# Fitting a minibinder to a TRASH domain protein

A methionine, its side chain long, flexible and oily, sits in a loop of our target, a Planctomycetota protein containing a TRASH transcription regulator C-terminal archaeal domain. It shares the binding site with a second methionine, a glutamate and a helical stretch carrying positive charges.

Target sequence: MPPQAVAQQQTMTHQPAVASSGGVINHKLCPVMGEPLGSMGDPVPVTVGGETLFVCCRGCVKKVKADPAKYFAIARNE

Starting minibinder, 71 residues: SPIPVEDRVDGYMEALEELLERLKRRAGERRAREMIPEIERLLEYAKTTPPSEEVAEKLKRMTYEALEVLA

Backbone model:
């Protein structure tokens, strides 16, 4: 049985694996349709190349993936 | 910068295409079944009509109605 959970904490406590620190863009409007995020259900995250934006519904995910540069620029410049 | 209306219309149409497929999976329910032809007619109208704020608004309203039925 694993009785010494405390001793093994040092392996995962302070080693920075910041590969997931890529940009989650802070924006309020869906870059595809211009609708406020949350107005059409829970916002849907879309990640491309380590960056993440949100769309207002699942139907927009395909649009973003077909032309990420366009929609990521719109989200950033909001 | 504001999203041009033609891009918003394209986005709404894509959203409605996805919602239409979800409604078809629930066509045993009267509300979902009756909405399917309404969405199909609206998508055809949007394909054959120049983009405009009026077209975008019609698509938006149908999108919200479909979401309500699927909720």
């Amino acid at each position: 049985m694993p009785p010494q959970a405390v001793a093994q904490q040092q392996t995962m406590t302070h080693q920075p694996a910041v590969a997931s620190s890529g940009g989650v863009i802070n924006h309020k409007l869906c870059p595809v349709m211009g609708e406020p995020l949350g107005s059409m259900g829970d916002p849907v995250p879309v990640t491309v190349g380590g960056e993440t934006l949100f769309v207002c519904c699942r139907g927009c995910v395909k649009k973003v993936k077909a032309d990420p540069a366009k929609y990521f620029a719109i989200a950033r410049n909001e | 910068s504001p999203i041009p209306v033609e891009d918003r219309v394209d986005g709404y149409m894509e959203a409605l295409e996805e919602l239409l497929e979800r409604l078809k999976r629930r066509a045993g329910e009267r509300r979902a079944r009756e909405m399917i032809p309404e969405i199909e007619r609206l998508l055809e109208y949007a394909k054959t009509t120049p983009p405009s704020e009026e077209v975008a608004e019609k698509l938006k309203r149908m999108t919200y109605e479909a979401l309500e039925v699927l909720a």

That methionine is the target's M33, and at the outset the binder's I3, R8 and Y12 all rest against it. The second, M40, meets T63, Y64 and L67 from the binder's helix 3. Every structure and binding outcome here comes from computation, not from measurement.

Each candidate is made from the best design so far, the parent sequence, and compared with it. Mutations and numbered helices always belong to the binder.

## Helix 1 and the N-terminal loop

The binder's D7, in helix 1, forms a salt bridge with target K70. If we make D7R, do we lose affinity?

Result: Yes, predicted affinity falls sharply, and the candidate cannot be placed reliably on the target. Reversing the charge probably turns attraction to the lysine into repulsion.

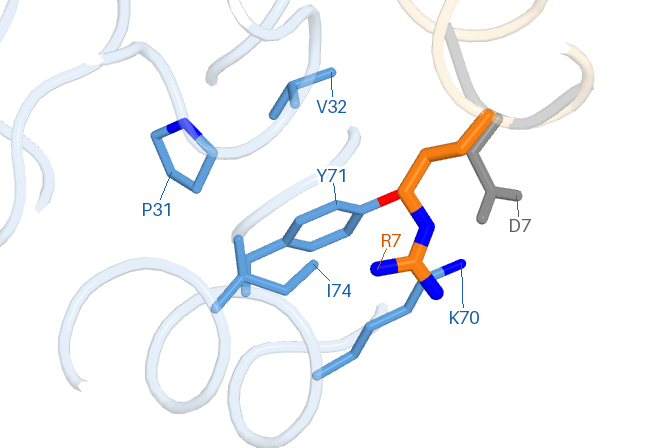
D7R overlaid on the parent's pose, with the old side chain in gray, the new one in orange and target P31, V32, K70, Y71 and I74 in blue. Here and below, any dashes link polar atoms that lie close in one sampled model; the text follows the consensus of the predictions, so the two can differ.

One turn along, the binder's G11 only grazes target V32, M33 and K63. Is G11I expected to enhance affinity or reduce it?

Result: It is expected to enhance it greatly, and G11I enters the parent sequence. The isoleucine nestles against target M33, G59 and C60, plausibly filling space that glycine leaves empty. The pose also shifts: binder D7 trades its salt bridge from target K70 to K63, and binder I3 leaves target P31 and reaches Y71.

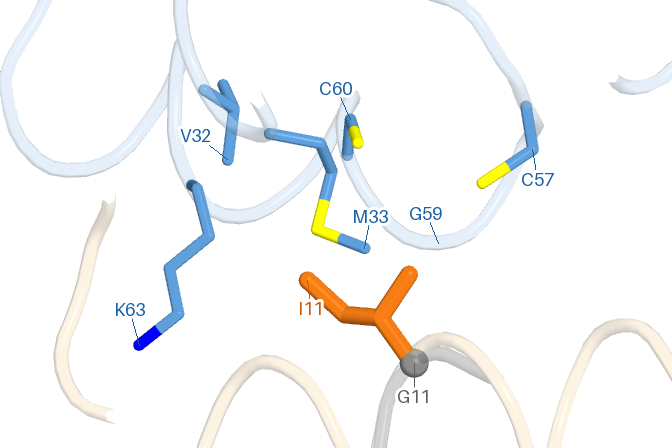
G11I among target V32, M33, C57, G59, C60 and K63, with the old binder overlaid on the new pose.

In the N-terminal loop, the binder's I3 now leans on target V32 and Y71. Does I3M compromise binding?

Result: Yes, predicted binding is badly compromised. Methionine keeps V32 but loses Y71, and new contacts from binder E14 and A15 do not compensate. A stiffer, branched side chain may seat this loop better.

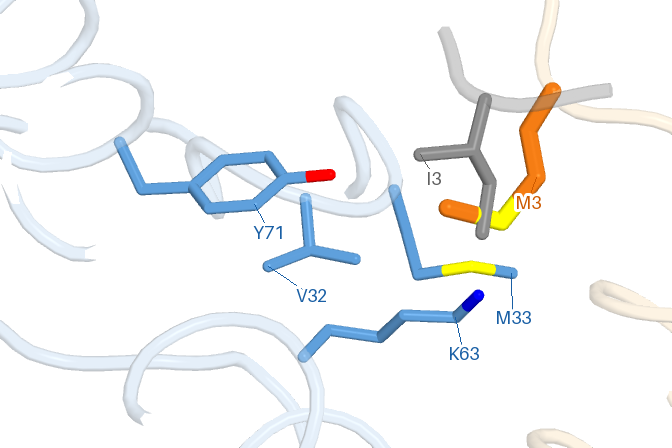
I3M beside target V32, M33, K63 and Y71.

Back in helix 1, E14 makes only glancing contact with target G59 and K62. Does E14A leave binding intact?

Result: No, it impairs modelled binding. Alanine has no lasting contact with the target. The glutamate may be useful through attraction to K62, since charges interact without close packing.

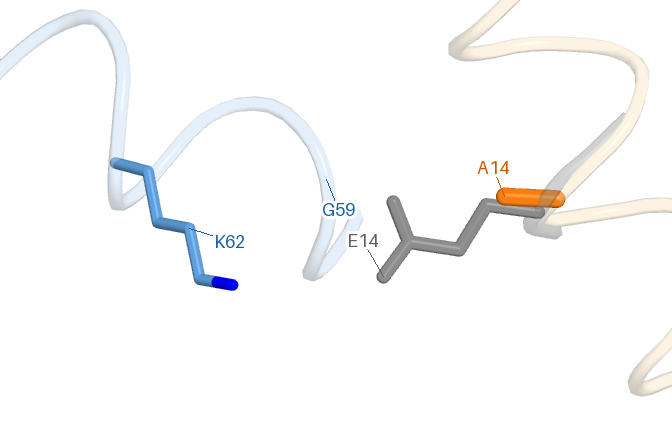
E14A near target G59 and K62.

The binder's I11 sits against target M33, G59 and C60. Does I11V, which trims off one carbon, reduce binding to the target?

Result: Yes, the predicted reduction is large. Valine retains those neighbors and adds target V32 and K63, while binder I3 loses target Y71. The contacts alone do not explain the drop, though isoleucine may fill the space more snugly.

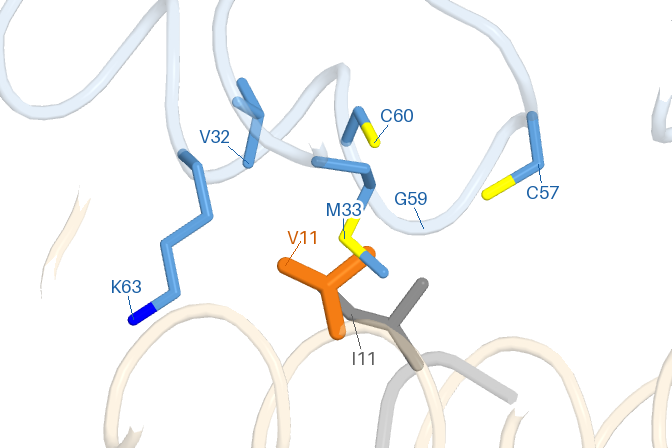
I11V among target V32, M33, C57, G59, C60 and K63.

At the very tip of the binder, S1 brushes target V32. If we make S1T, do we lose affinity?

Result: No, computed affinity is about the same. Threonine only skims target P31, V32 and I74, so its extra methyl group seems to have little to do. The parent sequence keeps serine.

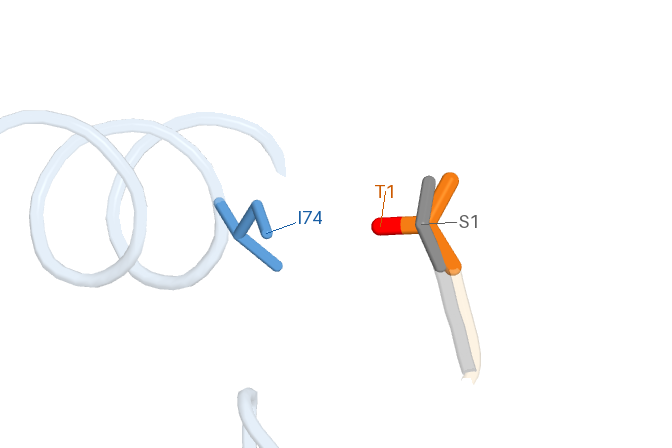
S1T near target I74.

## Around the target's E35 and M40

In helix 3, the binder's K60 lies against target E35. Should we expect K60L to enhance affinity or reduce it?

Result: We should expect a steep reduction. No dependable bound arrangement emerges. Leucine offers a hydrocarbon surface but no positive charge, which suggests that the charge is what suits this spot beside the glutamate.

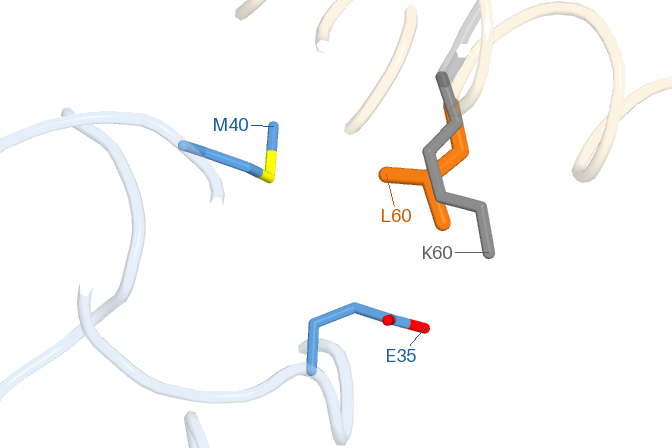
K60L beside target E35 and M40.

The binder's A15, in helix 1, just reaches target M40. Does A15I compromise binding?

Result: Yes, modelled binding suffers severely. Isoleucine presses on target M40 and C57, and binder Y64 gains contacts too, so the loss is not obvious from the interface. Crowding is one possibility, and another is that isoleucine suits a helix less well than alanine.

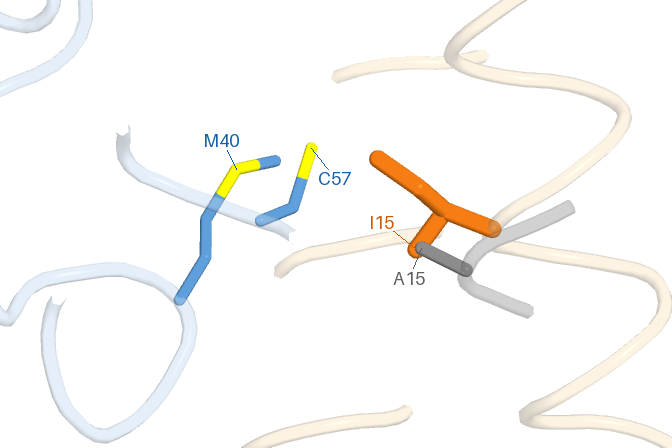
A15I beside target M40 and C57.

The binder's loop residue P2 grazes target V32, while Y12 in helix 1 rests on target M33 and M40 and hydrogen-bonds to E35. Do P2V and Y12H together leave binding intact?

Result: No, they greatly impair predicted binding, and the candidate's position on the target becomes uncertain. Losing the well-connected tyrosine is a plausible cause, but this pair cannot separate its effect from that of the proline.

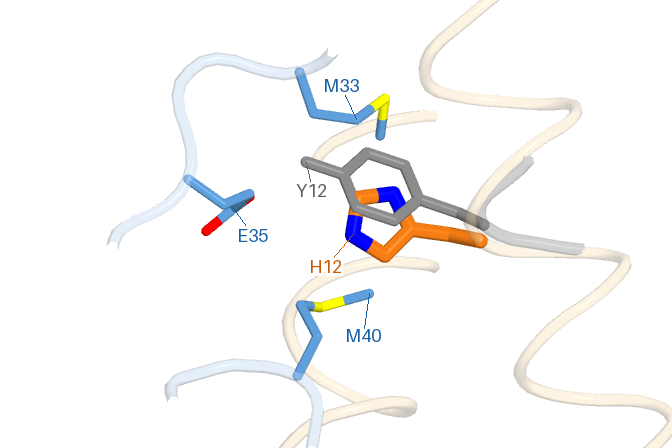
Y12H overlaid on the parent's pose, with target M33, E35 and M40.

## The acidic edge of helix 1

The binder's E18 lightly touches target R58. Does E18L reduce binding to the target?

Result: Yes, computed binding drops a long way. Leucine finds no steady partner, and binder T63 loses target M40, although binder E14 gains a salt bridge to target K62. A negative charge near the arginine probably matters more than the light contact suggests.

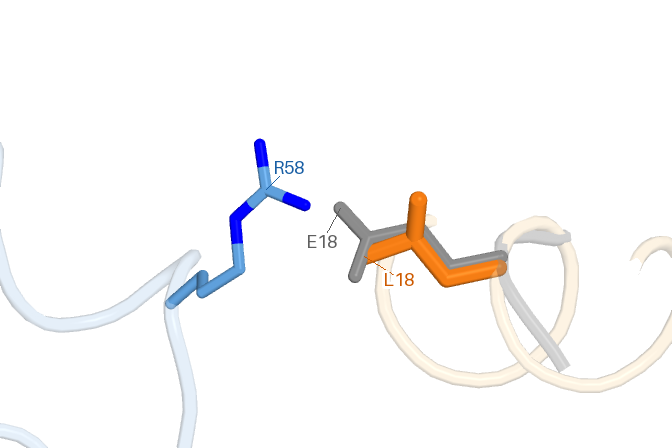
E18L near target R58.

A turn earlier, the binder's E14 still sits at the fringe of target G59 and K62. If we make E14M, do we lose affinity?

Result: Yes, predicted affinity falls heavily. Methionine settles against target G59, while binder T63 loses target M40. Like alanine, methionine is neutral, and extra packing appears to be a poor substitute for the charge.

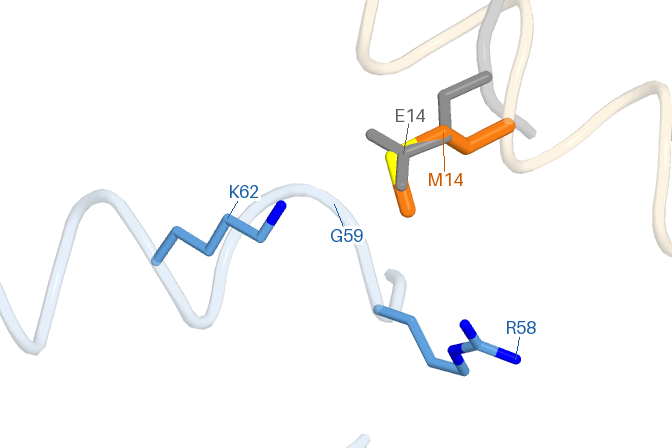
E14M beside target R58, G59 and K62.

## Helix 3 and the loop before it

The binder's Y64, in helix 3, hydrogen-bonds to target E35 and lies against S39 and M40. Is Y64H expected to be affinity-enhancing or affinity-reducing?

Result: It is expected to be enhancing, and Y64H is carried forward. Histidine hydrogen-bonds to the backbone of target S39, and its smaller polar ring may fit this loop more comfortably. Elsewhere, binder E18 settles against target R58 and binder I3 loses target Y71.

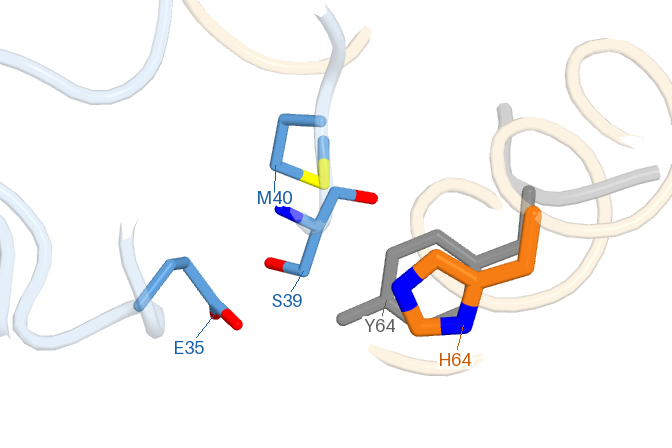
Y64H beside target E35, S39 and M40.

One turn on, the binder's L67 contacts target M40 and G41. Does L67I compromise binding?

Result: It doesn't; it strengthens predicted binding and joins the parent sequence. Isoleucine keeps M40 and lets go of G41. Binder H64 now rests on target S39 and moves its hydrogen bond to target E35, while binder K60 loses its salt bridge to that glutamate. Branching closer to the backbone may let helix 3 sit better against the loop.

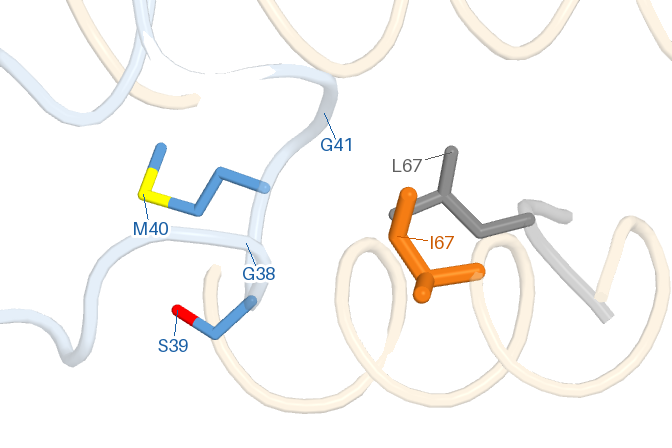
L67I beside target G38, S39, M40 and G41.

The binder's T49, in the loop before helix 3, has no regular contact with the target. Does T49V leave binding intact?

Result: Yes, modelled binding is essentially untouched. Valine is likewise out of contact, which is probably why swapping a hydroxyl for a methyl matters so little. The parent sequence keeps threonine.

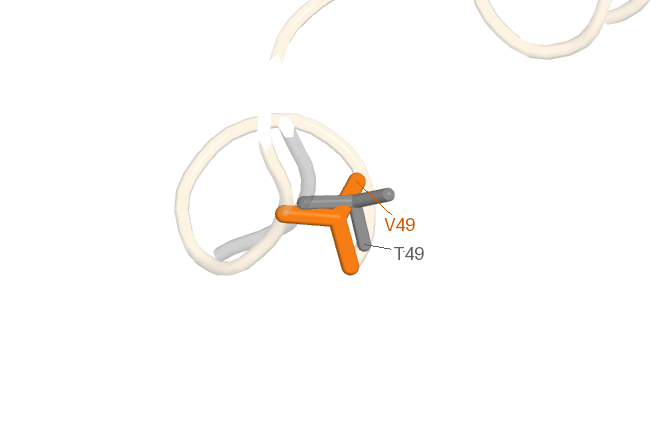
T49V, with no target residue close enough to draw.

## Charged side chains and their neighbors on helices 1 and 3

In the current parent sequence, E18 lies against target R58 and forms a salt bridge with it. Does E18Y reduce binding to the target?

Result: Yes, it greatly reduces predicted binding. Tyrosine makes only faint contact with R58, and binder A15 loses target C57. As with leucine at this position, the likely problem is the missing negative charge.

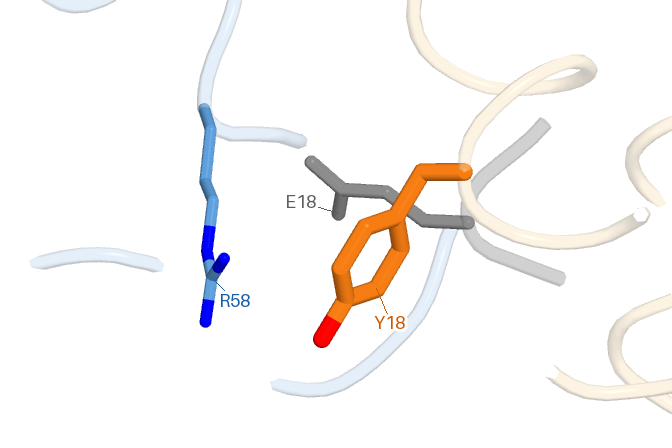
E18Y near target R58.

On helix 3, K60 now only brushes target E35, and I67 rests on target M40. If we make K60R and I67V, do we lose affinity?

Result: No, we gain predicted affinity, and both mutations enter the parent sequence. Arginine lies along E35 and forms a salt bridge, while valine contacts target S39 and M40. Longer reach for the charge and a more compact hydrophobic group could each help, but neither is tested alone.

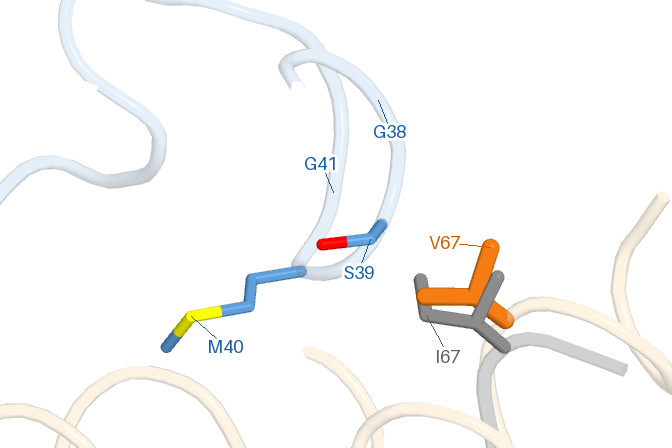
I67V beside target G38, S39, M40 and G41.

On helix 1, R8 leans on target M33, and E14 skims target R58 and G59. Are R8L and E14D together expected to enhance affinity or reduce it?

Result: They are expected to reduce it. Leucine still meets M33, but aspartate has no steady target contact, and binder Y12 no longer packs against target E35. The shorter acid may lack reach, or the arginine may offer something leucine cannot; either mutation could be responsible.

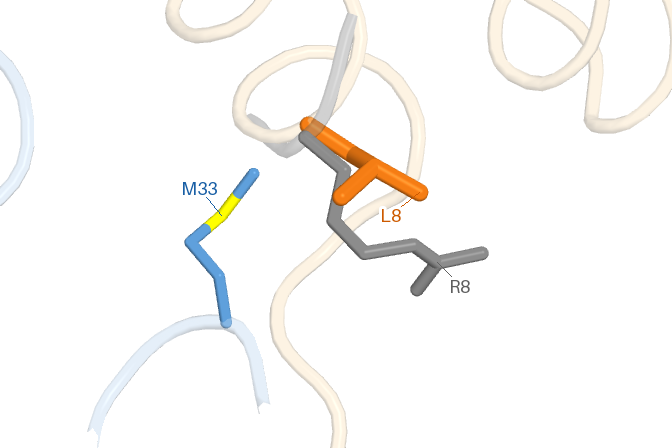
R8L beside target M33.

## The middle of helix 1, and helix 2

The binder's Y12 touches target M33, E35 and M40, and hydrogen-bonds to that glutamate. Does Y12N compromise binding?

Result: Yes, computed binding is severely compromised, with no well-defined placement on the target. Asparagine can donate a hydrogen bond, but it probably lacks the length and broad surface needed to reach the glutamate while covering both methionines.

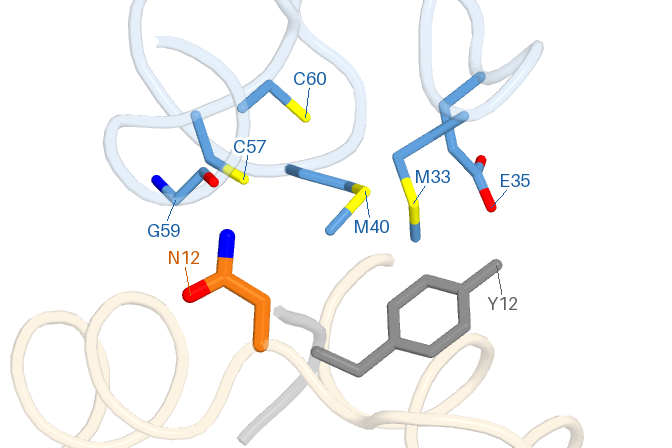
Y12N overlaid on the parent's pose, with target M33, E35, M40, C57, G59 and C60.

The binder's M35, in helix 2, makes no lasting contact with the target. Does M35L leave binding intact?

Result: Yes, predicted binding is about the same. Leucine also stays clear of the target and presumably serves the helix much as methionine does. The mutation is not carried forward.

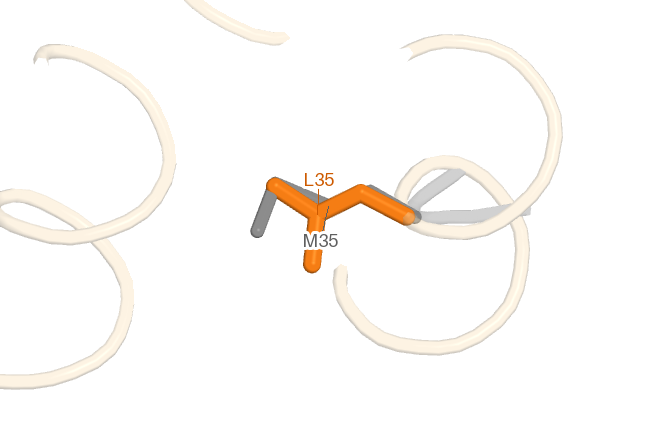
M35L, with no target residue near enough to show.

## What this target wants from a binder

The best design carries G11I, K60R, Y64H and L67V, the last reached by way of isoleucine. It is predicted to bind far better than the starting design, and its interface is modelled with confidence.

Final sequence: SPIPVEDRVDIYMEALEELLERLKRRAGERRAREMIPEIERLLEYAKTTPPSEEVAEKLRRMTHEAVEVLA

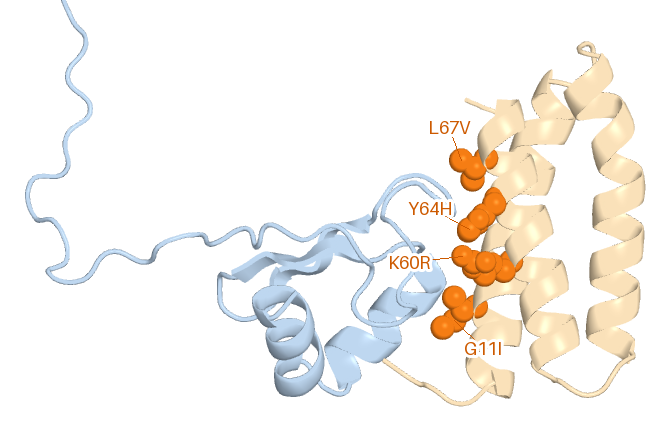
The whole final complex, with the target in pale blue, the binder in pale orange and side chains that differ from the start as orange spheres.

The predictions favor a closely fitted hydrophobic center on helix 1. Isoleucine at binder position 11 covers target M33, G59 and C60, while tyrosine at 12 spans target M33 and M40 and hydrogen-bonds to E35. On either side, they favor isoleucine at 3 against target V32 and a small alanine at 15 against target C57.

Around that center, they favor complementary charges: aspartate at binder position 7 for target K63, glutamate at 18 for target R58, and glutamate at 14 near the same basic stretch. Helix 3 does best with a positive residue at 60 and histidine at 64, both engaging target E35, and a compact, branched side chain at 67, which joins binder T63 against target M40. Arginine at 60 and valine at 67 are supported only as a pair.

The changes to avoid, by these predictions, are reversing the charge at binder position 7, neutralizing 14, 18 or 60, shrinking 11 or 12, and placing methionine at 3 or a bulky isoleucine at 15. Conservative swaps at 1, 35 and 49 make little difference. Extra contacts are no guarantee of better predicted binding, which depends on each side chain matching the size and charge of the spot it faces.